# Nanobody replacements against a bacterial methylated-DNA--[protein]-cysteine S-methyltransferase

A helical methionine, flanked by lysine and arginine side chains, sat at the heart of the site on this bacterial methylated-DNA--[protein]-cysteine S-methyltransferase. All structures and binding outcomes here were computed from models, not measured.

Target sequence: MKKYPPFYQKAWKACMTIPPGQTRSYKWLAARAGNPKAARAAAIAMKNNPFAPLVPCHRVIRSDGSLGGYSGPGGIKRKMRLLRKESQRKKSNQ

Starting nanobody: QVQLVESGGGLVQAGGSLRLSCAASGSIFSDAIMGWYRQAPGKQRELVAAILGEHLTLYADSVKGRFTLSRDNAKNTVYLQMNSLKPEDTAVYYCNVEQDKDYWGQGTQVTVSS

In silico complex, binder last:
């Protein structure tokens, strides 16, 4: 993590705080990383995330409810499937 | 089980619009992923759009801003509004429901002429 830009490091650390079964926007992530105007940079940081699944970038979506991008194996459909599975686990834990 | 019936395909001029419908019957889960794939001749089937639950959507980059997916949960029906159609949108469009397994419709042909 040390070799990456400080904003990316902050964005990834903020992303790690998102619980399973929840999502946050790229705008939220940018604000948490110290630059609330940098939603596009936060999205690029998620796209370039080398630490999945430890950094759970699939939990970050666009403010309008669309998934945005996903560079992981299985593409953007995989992102949707991951979110579905986490939502099911949250229901069963209640 | 689940049965899927697509409708709304056809021939349209470039720049035109079509609205595809997929009526699902049987036991549809509230958390099913519903959506559309397409397959042009000689190409692999590709994801066009999908929706999880009521509001979580995805779109292929090639259709963003032109296509809108919506879901009527009362009727177990998904709609694909296709605007600003291009010849490269020509394909067979398949409805898909993913819940306990993948369910597929028979496909509906969309042809966009220049």
């Amino acid at each position: 993590m040390k070799k990456y830009p400080p904003f990316y490091q902050k964005a990834w650390k903020a992303c790690m705080t998102i619980p399973p079964g929840q999502t946050r926007s790229y705008k939220w992530l940018a604000a948490r990383a110290g630059n609330p105007k940098a939603a596009r940079a936060a999205a690029i940081a998620m796209k370039n995330n080398p630490f999945a699944p430890l950094v759970p970038c699939h939990r970050v979506i666009r403010s309008d409810g669309s998934l945005g991008g996903y560079s992981g194996p299985g593409g953007i459909k995989r992102k949707m499937r991951l979110l579905r599975k986490e939502s099911q686990r949250k229901k069963s834990n209640q | 089980q689940v049965q899927l019936v697509e409708s709304g395909g056809g021939l349209v001029q470039a720049g035109g619009s079509l609205r595809l419908s997929c009526a699902a019957s049987g036991s549809i889960f509230s958390d099913a992923i519903m959506g559309w794939y397409r397959q042009a001749p000689g190409k692999q089937r590709e994801l066009v759009a999908a929706i999880l639950g009521e509001h979580l959507t995805l779109y292929a980059d090639s259709v963003k801003g032109r296509f809108t997916l919506s879901r009527d949960n009362a009727k177990n029906t998904v709609y694909l509004q296709m605007n600003s159609l291009k010849p490269e949108d020509t394909a067979v469009y398949y409805c898909n429901v993913e819940q306990d397994k993948d369910y597929w419709g028979q496909g509906t042909q969309v042809t966009v002429s220049s």

Numbering is sequential along each chain, rather than by an antibody scheme. The methionine, target Met80, initially met nanobody Ile33 in CDR1 and Ala50, Leu52 and Leu58 in CDR2. Nanobody Asp31 and Glu98 paired with the surrounding positive charges, while the CDR2 backbone bonded to a neighbouring target loop. Each mutant was made from, and compared with, the best design so far.

## Ile51Leu + Leu58Ser

These CDR2 replacements left computed binding about level and were not kept. Position 51 only grazed target Met80 either way. Leu58 had packed against target Leu67, Ile76, Lys77 and Met80, whereas serine reached only Ile76. A salt bridge to target Arg84 shifted from nanobody Asp31 to Glu98. The contacts did not explain why the lost packing cost so little.

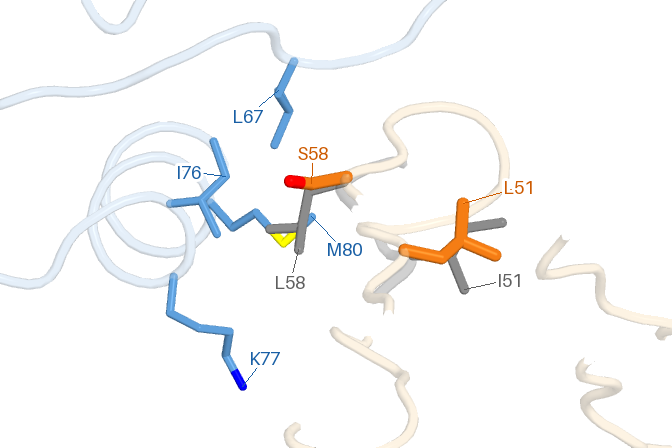
Leu58Ser and Ile51Leu near target Leu67, Ile76, Lys77 and Met80, with old side chains gray, new ones orange and target residues blue. Each close-up shows one of several predicted models, with close polar atoms joined by dashes; the text counts only contacts that most of the models share.

## Ala32Tyr + Leu56Phe

The modelled interface deteriorated with this pair. Ala32 in CDR1 had only brushed target Arg84, while Leu56 in CDR2 had nestled against target Ile61, Leu67 and Leu83. No reliable pose emerged; either aromatic ring may have been too bulky.

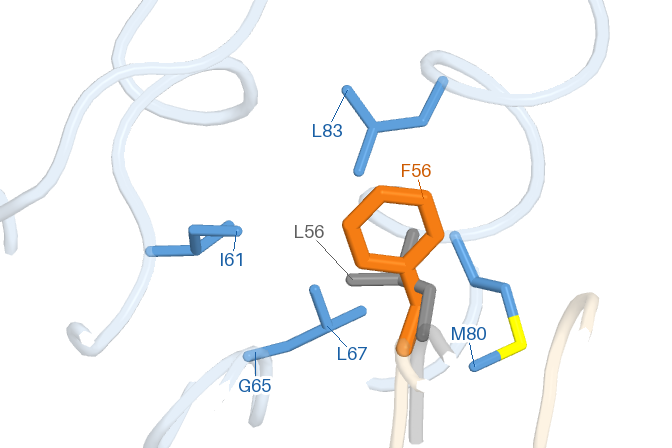
Leu56Phe beside target Ile61, Leu67, Met80 and Leu83.

## Ala50Leu + Gln99Tyr

Computed binding went down with these replacements. Ala50 had rested on target Met80, and Gln99 in CDR3 had hydrogen-bonded through its backbone to target Arg84. The mutant's placement was uncertain, and neither change could be singled out.

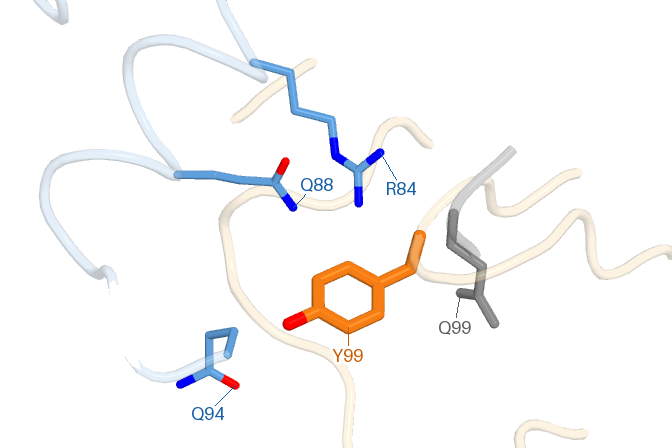
Gln99Tyr near target Arg84, Gln88 and Gln94.

## Leu58Lys

This replacement alone sent computed binding down sharply, with no dependable pose. Serine had been tolerated here, so lost leucine packing seemed an insufficient explanation. More likely, a positive charge was unwelcome beside target Lys77 and the hydrophobic Leu67, Ile76 and Met80.

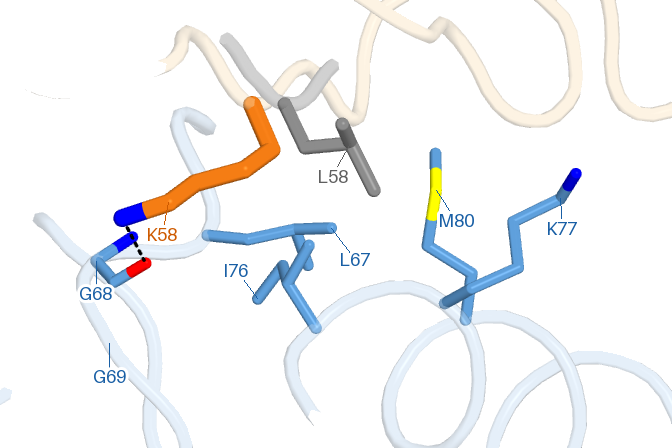
Leu58Lys among target Leu67, Ile76, Lys77 and Met80.

## Leu56Gly

With glycine at 56, the modelled interface deteriorated severely, and the nanobody could not be placed with confidence. Removing the side chain presumably uncovered the hydrophobic patch of target Ile61, Leu67 and Leu83, and may have loosened CDR2.

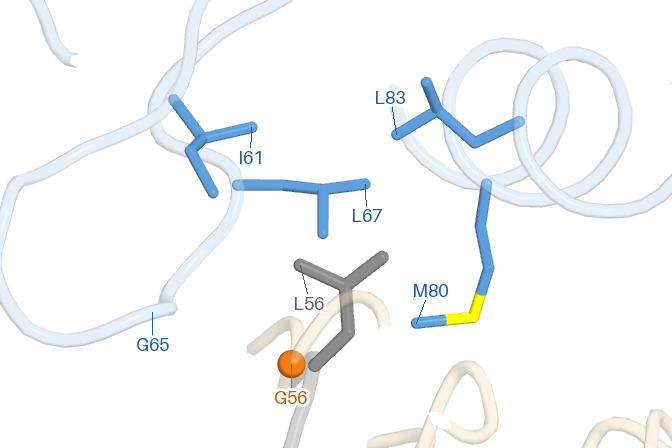
Leu56Gly, laid onto the earlier design's pose, by target Ile61, Leu67 and Leu83.

## Leu56Ile

Isoleucine at 56 improved the modelled interface and was carried forward. It packed on target Leu67 and Leu83, though not on Ile61 in this model, and nanobody Ser30 gained a hydrogen bond to target Lys91. A medium-sized aliphatic residue appeared to suit the patch, but the local contacts did not explain the gain.

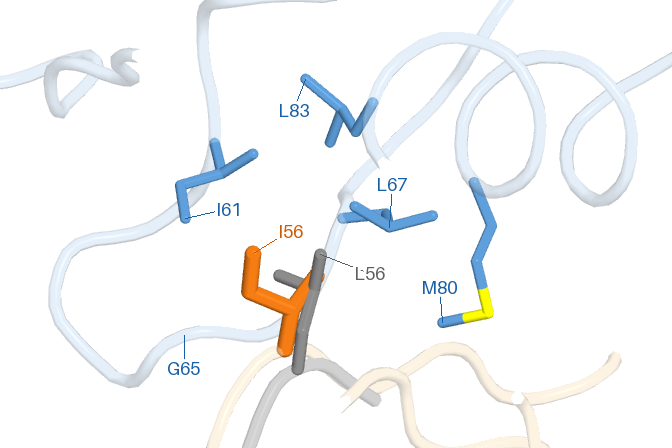
Leu56Ile beside target Ile61, Leu67, Met80 and Leu83.

## Ile33Asp + Leu52Thr

Computed binding went down steeply with this pair, which yielded no trustworthy pose. Ile33 had lain across target Lys77, Met80, Arg81 and Arg84, and Leu52 across Met80, Leu83 and Arg84. Both replacements probably stripped hydrophobic cover from the helix, which a complementary negative charge did not make up for.

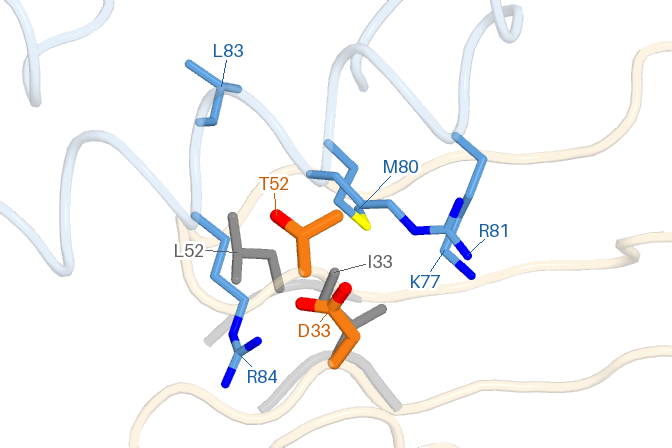
Ile33Asp and Leu52Thr, laid onto the earlier design's pose, by target Lys77, Met80, Arg81, Leu83 and Arg84.

## Thr57Ile + Glu98Asp

These replacements made the modelled interface deteriorate and left the pose unresolved. Thr57 had bonded backbone to backbone with target Gly65 and Leu67, while Glu98 in CDR3 had formed salt bridges with target Lys77 and Arg81. The shorter aspartate may have lacked reach, although Ile57 could also have been responsible.

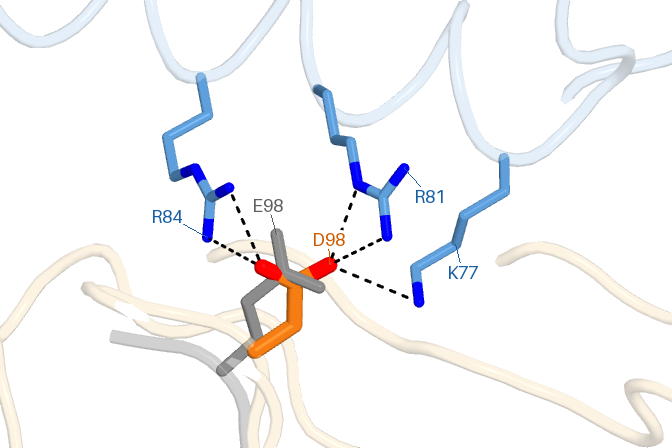
Glu98Asp near target Lys77, Arg81 and Arg84.

## Thr57His + Leu58Trp

Computed binding went up, and both CDR2 replacements were kept. His57 preserved the backbone bonds and added packing on target Gly65 and Ser66, plausibly because its flat ring could lie along the loop. Trp58 packed only on target Ile76, a narrower reach than leucine's. Nanobody Asn96 gained a hydrogen bond to target Lys77, while Ser30 lost its bond to Lys91. Neither replacement could take sole credit.

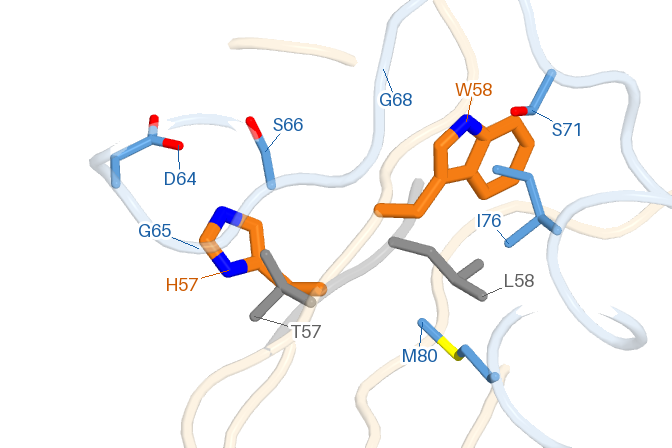
Leu58Trp and Thr57His near target Gly65, Ser66, Ile76 and Met80.

## Ala50Met + His55Arg

The modelled interface improved with this CDR2 pair, which joined the best design so far. Met50 extended alanine's contact with target Met80 to Ile76 and Lys77, while nanobody Ile33 and Leu47 stopped packing on Lys77. Arg55 exchanged histidine's contact with target Gly65 for a hydrogen bond to Thr23. Flexible methionine may have fitted better than the branched leucine tried earlier, though neither was tested alone.

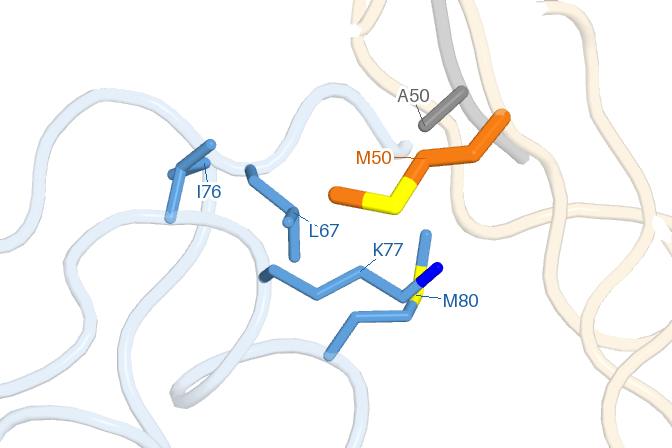
Ala50Met against target Leu67, Ile76, Lys77 and Met80.

## Arg55Thr + Trp58Leu

A large drop in computed binding followed these replacements. Thr55 lost the bond to target Thr23 and merely skimmed Asp64 and Gly65. Leu58 touched target Leu67 and Ile76, as tryptophan by then did. However, target Lys77 lost its bonds to nanobody Tyr37 and Glu98 while regaining packing from Leu47, and Met50 left target Ile76. The damage seemed to spread beyond the replaced positions.

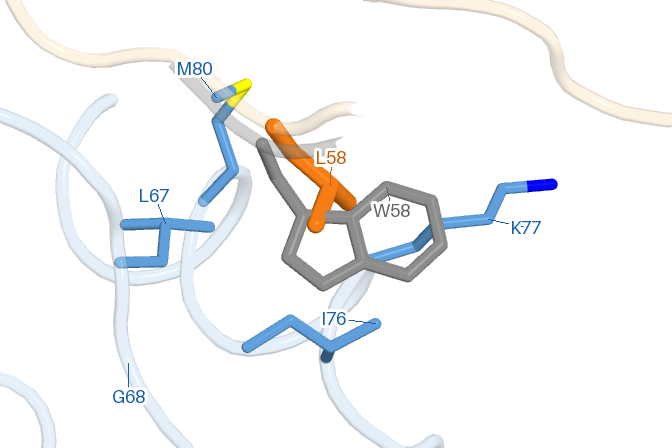
Trp58Leu beside target Leu67, Gly68, Ile76, Lys77 and Met80.

## Phe29Leu + Asp31Ser

The modelled interface was essentially unchanged by this CDR1 pair, which was not adopted. Position 29 went from a glancing contact with target Arg84 to no stable contact. Ser31 gave up aspartate's salt bridge and backbone bond to Arg84, suggesting that these peripheral interactions were dispensable.

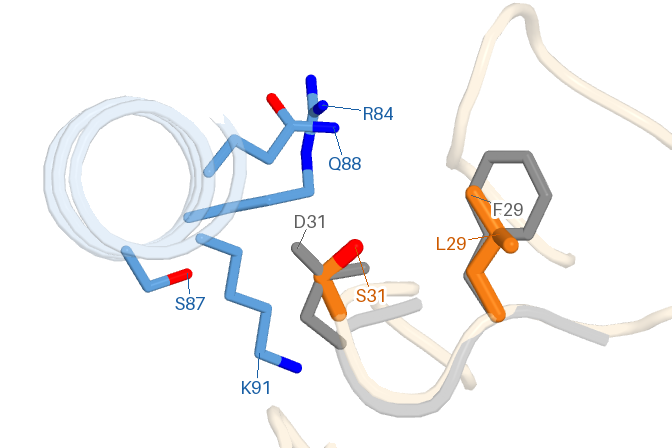
Asp31Ser and Phe29Leu near target Arg84, Ser87, Gln88 and Lys91.

## Leu52Phe

Computed binding held roughly steady with phenylalanine, so leucine stayed. The ring covered the same target Met80, Leu83 and Arg84, implying room for different hydrophobic shapes. Nanobody Arg55 switched from target Thr23 to the Ser63 backbone, and His57 picked up target Asp64.

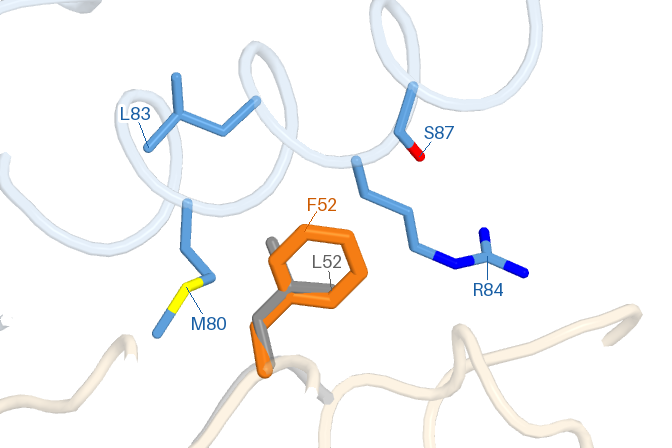
Leu52Phe against target Met80, Leu83, Arg84 and Ser87.

## Asp31Tyr + Glu98Lys

The modelled interface deteriorated greatly with this pair, and no convincing pose remained. Both acidic partners of the target helix were gone. Since losing Asp31 had been tolerated, repulsion between Lys98 and target Lys77 and Arg81 was the likelier cause, though tyrosine's bulk could have contributed.

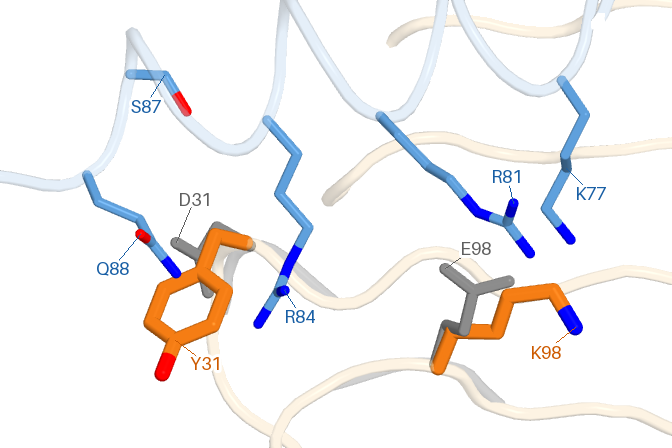
Asp31Tyr and Glu98Lys, laid onto the earlier design's pose, by target Lys77, Arg81, Arg84 and Gln88.

## Arg55Gly + His57Thr

Together, these replacements brought computed binding down. Gly55 lost the bond to target Thr23. Thr57 retained the backbone bonds but lacked histidine's packing on target Gly65 and Ser66, and nanobody Ile56 slipped off target Leu83. Side chains along this loop apparently added something to backbone pairing.

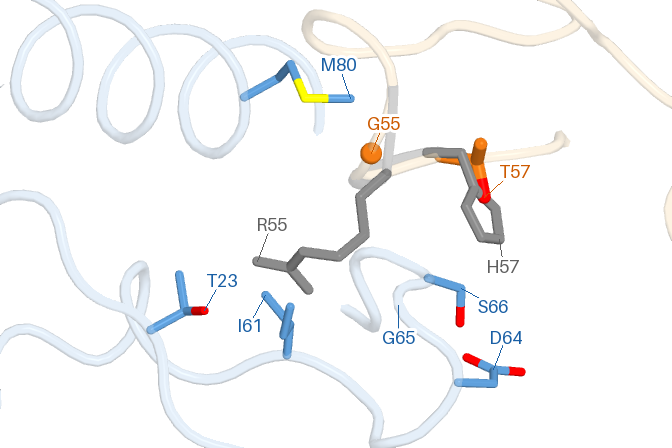
His57Thr and Arg55Gly near target Thr23, Asp64, Gly65 and Ser66.

## Leu52Met + Ile56Leu

This pair improved the modelled interface and was retained. Met52 kept leucine's contacts with target Met80, Leu83 and Arg84. Ile56 had by then been touching target Ile61, Leu67, Met80 and Leu83; leucine reached only Leu67 and Met80. Nanobody His57 gained target Asp64. These contacts did not clearly explain the improvement, but the preferred isomer at 56 may have depended on its neighbours.

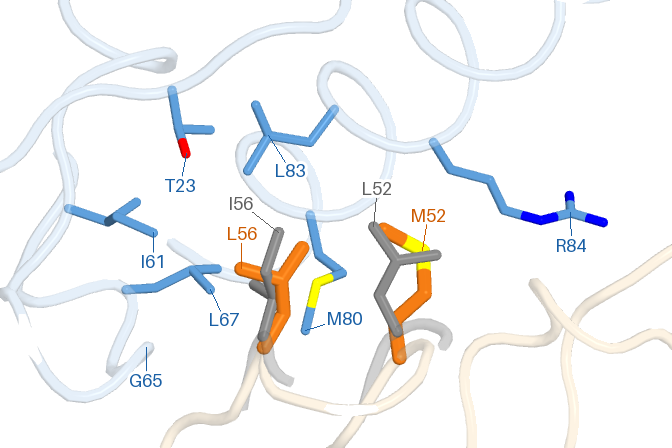
Ile56Leu and Leu52Met among target Ile61, Leu67, Met80, Leu83 and Arg84.

## The resulting design

The best design overall carried Ala50Met + Leu52Met + His55Arg + Thr57His + Leu58Trp, all in CDR2. Its computed binding was far above the starting level, with moderate confidence in the interface.

Final nanobody: QVQLVESGGGLVQAGGSLRLSCAASGSIFSDAIMGWYRQAPGKQRELVAMIMGERLHWYADSVKGRFTLSRDNAKNTVYLQMNSLKPEDTAVYYCNVEQDKDYWGQGTQVTVSS

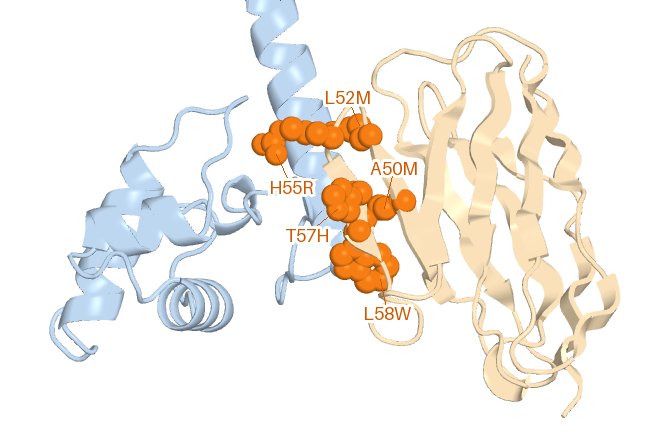
The final complex, with the target pale blue, the nanobody pale orange and side chains that differ from the start as orange spheres.

## What this target wants from a binder

The predictions favored hydrophobic cover around target Met80: isoleucine at nanobody position 33, methionine at 50, and methionine, leucine or phenylalanine at 52. Position 56 suited leucine or isoleucine against target Leu67.

Along the target loop, they favored backbone pairing from position 57, with histidine there and tryptophan at 58, which in the final model also bonded to the backbone of target Gly68. Arg55 belonged to the favored combination, although its bond to target Thr23 did not persist.

Target Lys77 and Arg81 were best met by nanobody Glu98, with Tyr37 and Asn96 also bonding to Lys77; Asp31 seemed optional. The clearest things to avoid were lysine at 58 and glycine at 56. Paired replacements also argued, less directly, against positive charge at 98 and small polar residues at 33 and 52.